User: The target is a uracil-DNA glycosylase-like domain-containing protein from Nitrososphaerota.

Target sequence: MRILFVGINPSPGTYNRGIPFSNNKTFWYLLNKSGLINEKIIDLRDDITLKQIYNTKFNTVYKFGIINIINRPTPNVSFLVKGEENKGRRKILEIIKRYNPKVVCFIGKISYEMFSHERKIIFGWQNHIYNSRSYVMHYPLHGKASIRIQDLKRIKKQLIRNSNTNSFF

Starting minibinder sequence: MDLEDLMIDFLLNPDDIDALKKLAEYMSDKASGVVKDFEVKYTSDGAVWKNPKTGKTYYADDLVDYLLSLQ

Folding the sequences together gives this model.
Amino acid sequence: MRILFVGINPSPGTYNRGIPFSNNKTFWYLLNKSGLINEKIIDLRDDITLKQIYNTKFNTVYKFGIINIINRPTPNVSFLVKGEENKGRRKILEIIKRYNPKVVCFIGKISYEMFSHERKIIFGWQNHIYNSRSYVMHYPLHGKASIRIQDLKRIKKQLIRNSNTNSFF
Amino acid sequence: MDLEDLMIDFLLNPDDIDALKKLAEYMSDKASGVVKDFEVKYTSDGAVWKNPKTGKTYYADDLVDYLLSLQ
């Protein structure tokens, strides 16, 4: 696994579609704009095609994973119960240990705060989780596309760097 | 900026009327005229745009599809 993406919870619309970030597909468009996926934005906009890409390429071709700390649909984080994240945190730690992703990417500060129990989170690289580097990206809503694209390009650069380090002198 | 960049700017900020108007204006006078009176409302699934004349609502991605269909 190259990247494990970690979110907080599915929205009701995303949960009903059964595809991550399918109620607002901006996350998918940012993956294209950063060069992490090759599917064109016109194809990512189509629900049937996006489902096919997710089911047939996301894990197998790109070697990405995506998981939420909270597995129930909620409108926003204000509907979460204190301590609810503990089961999700344990499950995510087991997945990281088992699949050993090169990068664990937390989508937004709140996802990392819930996972790490740390306060005063700064965007960017964090401490390792087992053998994996961890990154906190800006949430893919309410802000500048260029900032989110740069987050994802930094992660992409880490994947290429590891490949080049393994290939020669 | 091109059409794809303006779509992403709106979809990243799906309650932003200025982003929607810029996108529609780039598309056509017809698209710009259609969105002129649209109102943003908030639901449990996020922001939706309501056409006050028909009562029909659109999530941001669906609104982009609708506007493209007018071209």

What is the site like?

Advisor: It combines a helical surface bearing the target's Tyr29, Lys33, Ile41 and Arg45 with loops around Asn24 and His142. All structures and binding effects here are computed estimates, untested by experiment.

User: With the starting binder as the baseline, what does D15I+D65I do?

Advisor: Binder Asp15 grazes target His142, and Asp65 forms a salt bridge with target Arg45. The mutant ranks far worse. It has no reliable pose, perhaps partly because isoleucine cannot pair with arginine's charge.

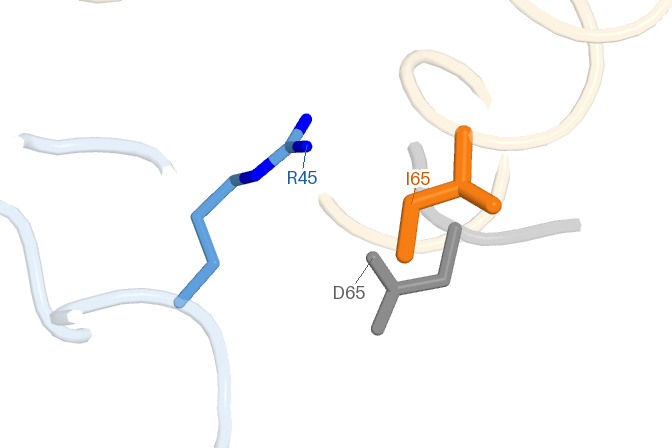
D65I near target Arg45, with the old side chain gray, the new one orange and target residues blue. The close-ups each come from a single predicted structure, whose polar contacts are dashed; the text goes by what most predictions agree on, which may be fewer bonds.

User: What about I8L+L12V?

Advisor: Binder Ile8 rests on target Tyr29, Lys33 and Ile41, while Leu12 meets target Thr26 and the stretch around His142. The pair is predicted to be roughly neutral. Leu8 keeps the same partners, and Val12 meets target Tyr29, Leu30 and Ala145 in a shifted pose. New contacts may offset lost salt bridges to target Lys33.

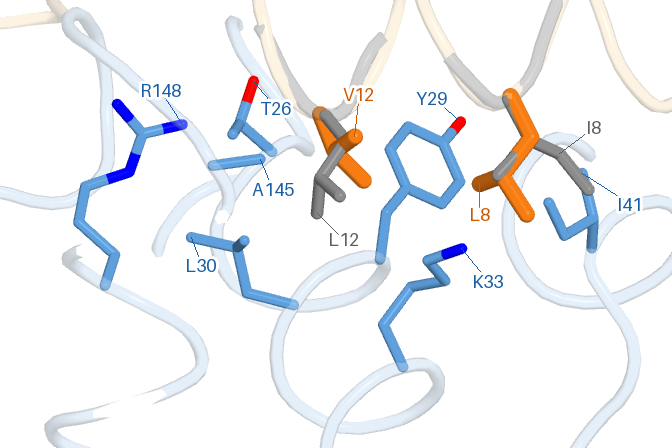
I8L+L12V near target Tyr29, Leu30, Lys33 and Ile41, with the old binder overlaid on the new pose.

User: And I8P+V64T?

Advisor: Ile8 is again replaced, along with Val64, which lies against target Arg45. This is expected to hurt greatly. No dependable pose emerges, plausibly because proline disrupts the binder's first helix.

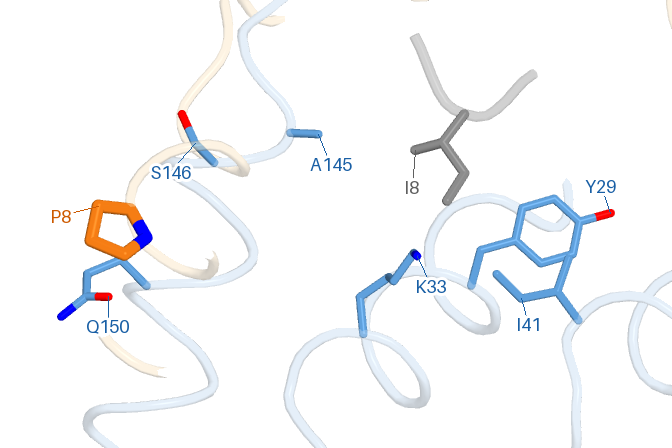
I8P near target Tyr29, Lys33 and Ile41, overlaid on the earlier pose.

User: How does E4S+D61N fare?

Advisor: Binder Glu4 pairs with target Lys33. Asp61 pairs with target Arg45 and hydrogen-bonds to Tyr29 and the Lys25 backbone. The mutant ranks lower. Ser4 and Asn61 hydrogen-bond to Lys33 and Arg45 respectively, probably poor replacements for charge pairs.

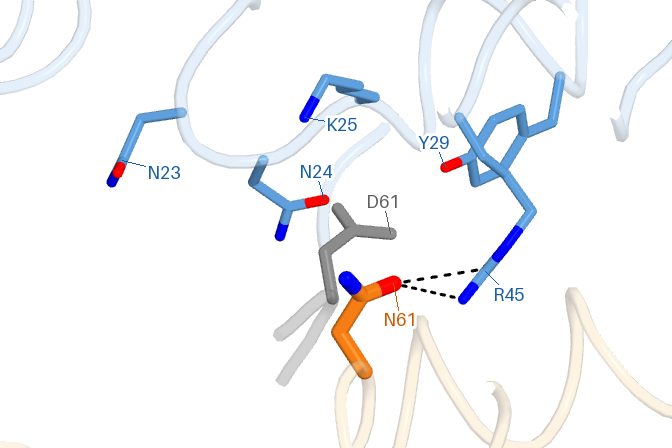
D61N near target Lys25, Tyr29 and Arg45.

User: What happens with P52T+T57S?

Advisor: Neither binder Pro52, in a loop, nor Thr57, in a strand, steadily touches the target. The mutant ranks far higher and becomes the baseline. The new residues make no steady contact either, but the pose shifts: Leu11 gains target Arg45, Leu12 gains Tyr29, and Glu4 and Asp5 lose their Lys33 salt bridges. Contacts do not explain how these edits act; the effect may come through the binder's fold.

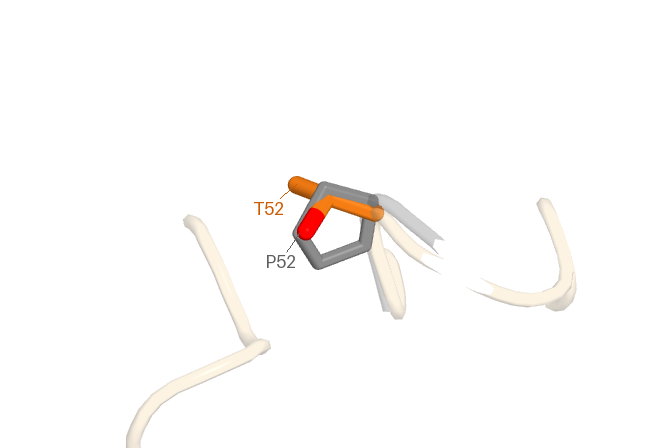
P52T, with the old binder overlaid on the new pose and no target residue close enough to draw.

User: What does L12F+D65Q do?

Advisor: Binder Leu12 now nestles against target Tyr29, Leu30, Lys33 and Ile41, and Asp65 still pairs with Arg45. A much weaker binder is expected. The pose becomes uncertain; the ring may crowd that patch, and glutamine gives up the charge.

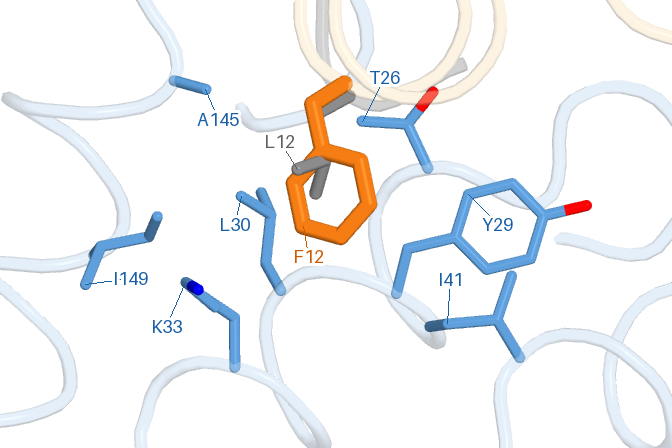
L12F near target Tyr29, Leu30, Lys33 and Ile41.

User: And E4S+D61Q?

Advisor: Binder Glu4 now touches target Ile42, while Asp61 holds Tyr29 and Arg45. These edits are predicted to be strongly deleterious. In a shifted pose, Ser4 hydrogen-bonds to target Lys33, and Gln61 bonds to Lys25 and Tyr29 but loses Arg45, which is likely costly.

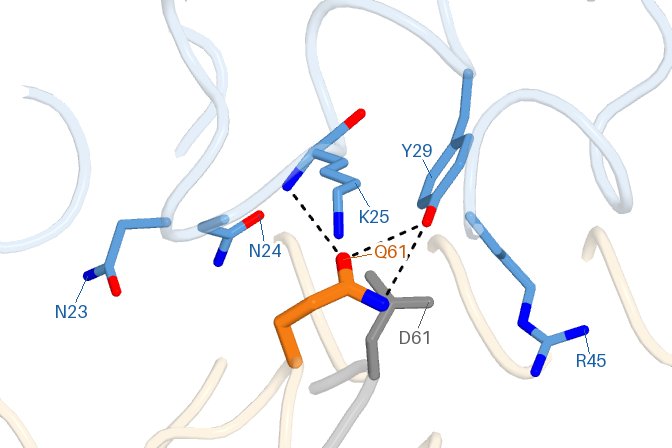
D61Q near target Lys25, Tyr29 and Arg45.

User: How about E4D+D65E?

Advisor: Binder Glu4, against target Ile42, shortens, while Asp65, paired with Arg45, lengthens. The result ranks far lower. Asp4 touches target Ile41 and Glu65 keeps the salt bridge, but the pose moves, separating Leu11 from Arg45 and Leu12 from Tyr29. Side-chain length apparently matters even with charge preserved.

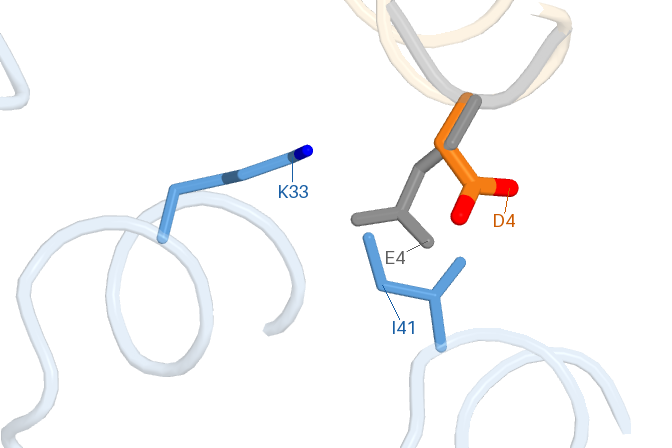
E4D near target Lys33 and Ile41, with the old binder overlaid on the new pose.

User: What of G46L+V64Q?

Advisor: Binder Gly46 skims target Asn24, Tyr139, Leu141 and His142, and Val64 brushes Arg45. The change is expected to hurt badly. No convincing pose remains. Leucine may be too long here, though Gln64 could equally be responsible.

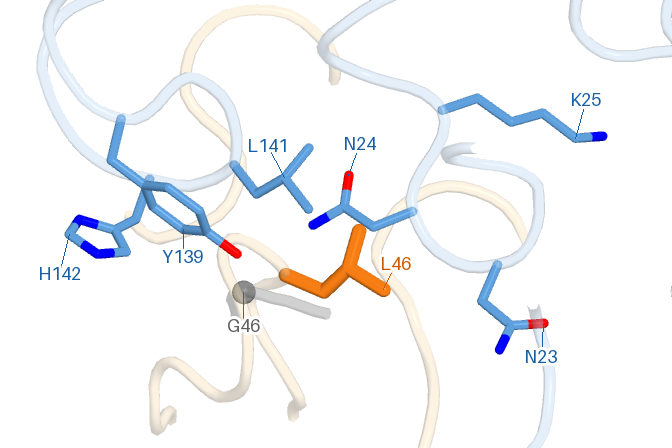
G46L near target Asn24, Tyr139, Leu141 and His142, overlaid on the earlier pose.

User: And D61E+D65K?

Advisor: Both binder aspartates pair with target Arg45, and Asp61 also bonds to Tyr29. This mutant ranks worse. Glu61 retains both partners, but Lys65 has no steady contact, and its positive charge probably suits Arg45 poorly.

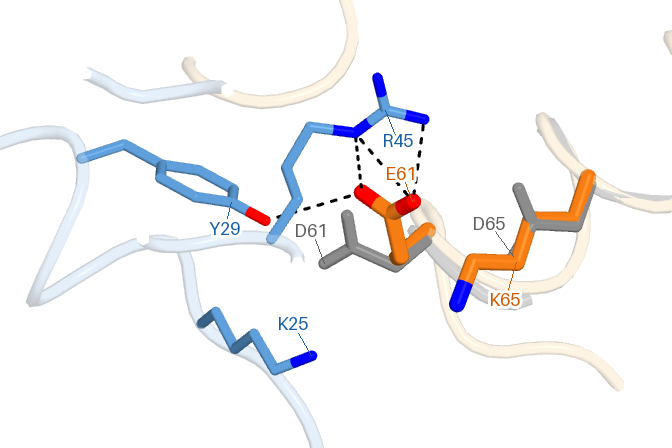
D61E+D65K near target Lys25, Tyr29 and Arg45.

User: What does P14D+T43P do?

Advisor: Binder Pro14 sits on target Thr26, and Thr43 just reaches Tyr139. The prediction is strongly deleterious. Asp14 hydrogen-bonds to target Asn24 and Thr26, but Pro43 has no steady contact and binder Asp45 loses bonds to target Ser11 and Asn23. Proline may distort the strand leading to Asp45.

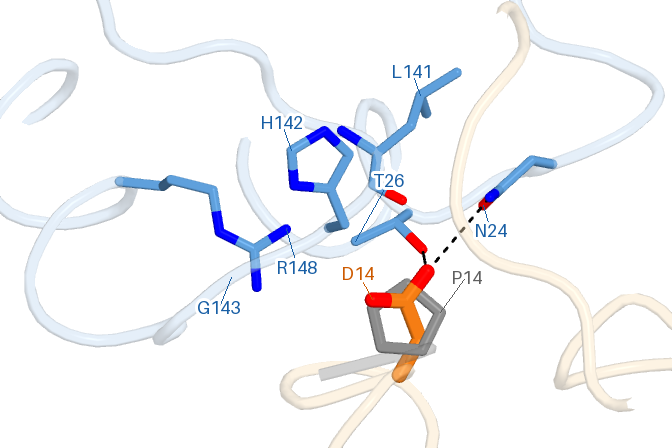
P14D near target Asn24, Thr26 and Leu141.

User: How does L11I+D15T compare?

Advisor: Binder Leu11 lies on target Tyr29 and Arg45, with a backbone bond to Thr26. Asp15 touches target His142 and bonds to the Gly143 backbone. The mutant is expected to be a far weaker binder. Ile11 keeps the packing without the bond, Thr15 loses steady contact, and Leu12 leaves target Tyr29 and Leu30. Branching near the backbone may unsettle this region.

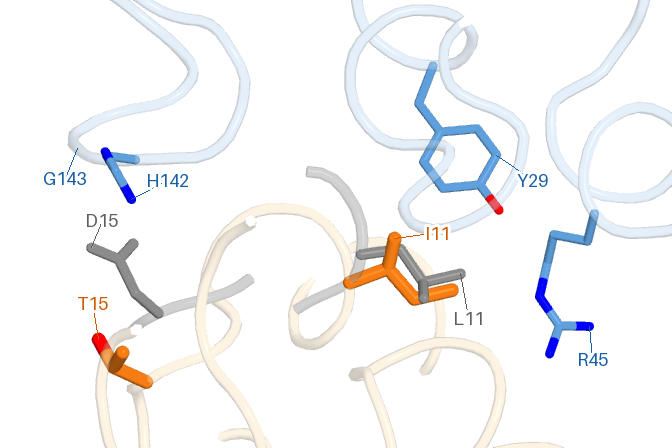
L11I+D15T near target Tyr29, Arg45, His142 and Gly143.

User: What about L12W+D61W?

Advisor: Binder Leu12 covers the patch around target Leu30, and Asp61 links Tyr29 and Arg45. The pair ranks much worse. There is no trustworthy pose, likely reflecting excess bulk, the lost salt bridge, or both.

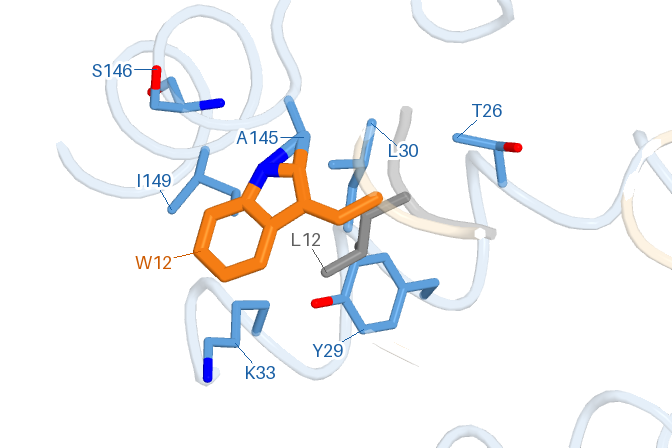
L12W near target Tyr29, Leu30 and Lys33.

User: And L11F+N13L?

Advisor: Binder Leu11 contacts target Thr26, Tyr29 and Arg45, while Asn13 hydrogen-bonds to the Ala145 backbone. This is expected to hurt substantially. Phe11 keeps those contacts, but Leu13 only grazes the target loop, and Leu12 loses target Leu30. The missing hydrogen bond may contribute, as may the larger ring.

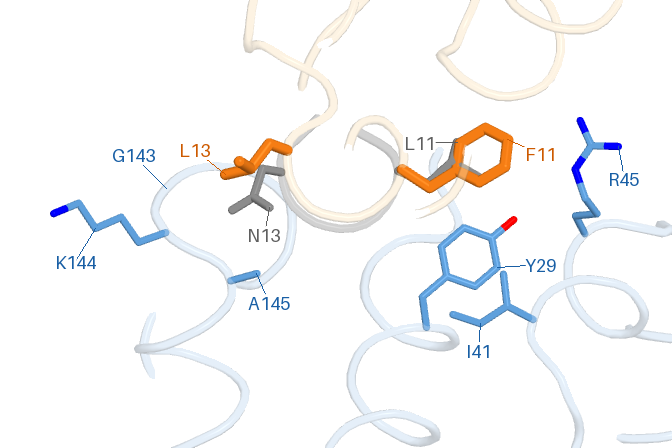
L11F+N13L near target Tyr29, Arg45 and Ala145.

User: What happens with P14I+G46V?

Advisor: Binder Pro14 rests on target Thr26, and Gly46 hardly reaches the loop around Leu141. The edits are predicted to be beneficial, and this becomes the baseline. Ile14 packs against target Leu141 and His142, Val46 against Tyr139 and Leu141, and binder Asp45 gains Tyr139 and His142. Covering Leu141 with compact nonpolar groups probably helps, though neither edit is tested alone.

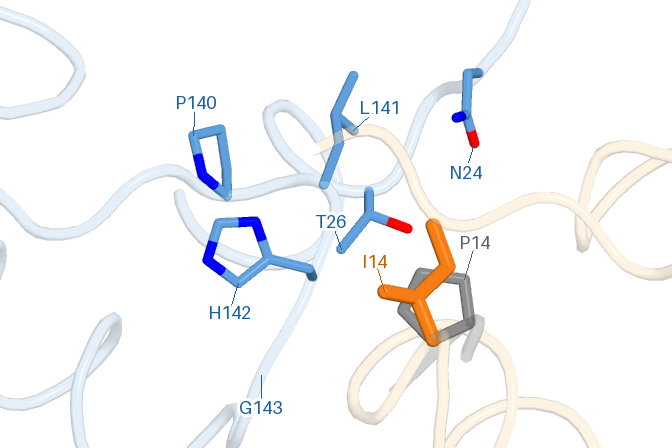
P14I near target Thr26, Leu141 and His142.

User: And N13Y+A47L?

Advisor: Binder Asn13 bonds to the target's Ala145 backbone. Ala47 touches target His142 and forms a backbone-to-backbone bond with Leu141. The mutant ranks far lower. No firm pose is found, perhaps because larger side chains obstruct these close approaches.

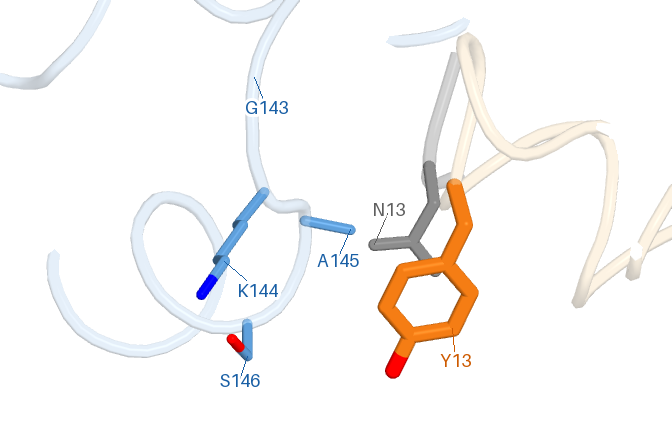
N13Y near target Gly143, Lys144 and Ala145.

User: Which design is best overall?

Advisor: The one carrying P14I+G46V+P52T+T57S, which ranks far above the start and has a confidently predicted interface.

Final sequence: MDLEDLMIDFLLNIDDIDALKKLAEYMSDKASGVVKDFEVKYTSDVAVWKNTKTGKSYYADDLVDYLLSLQ

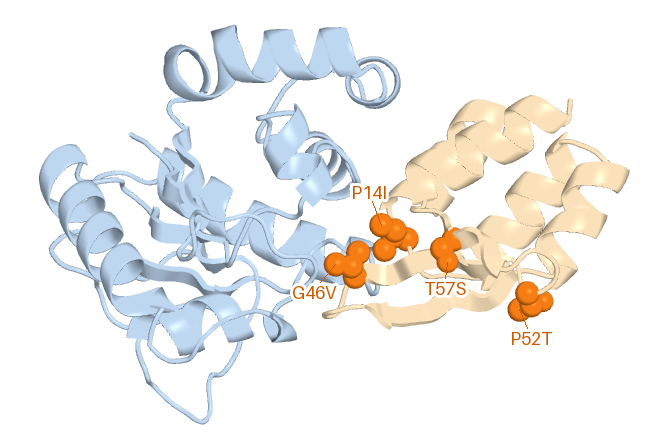
The final complex, with the target pale blue, the binder pale orange and side chains changed from the start as orange spheres.

User: What does this target want from a binder?

Advisor: The predictions favor aliphatic side chains at binder positions 8, 11 and 12, against target Ile41, Tyr29 and Leu30, and aspartates at 61 and 65 facing target Arg45. At the target loop from Tyr139 to Ala145, they favor nonpolar Ile14 and Val46, hydrogen-bonding Asn13, Asp15 and Asp45, and a small Ala47. Thr52 with Ser57 appears to help indirectly.

They disfavor prolines in the binder's first helix or strand, aromatic bulk at 11 to 13, and loss of negative charge near target Arg45. Since every edit comes in a pair, these single-position preferences remain inferences.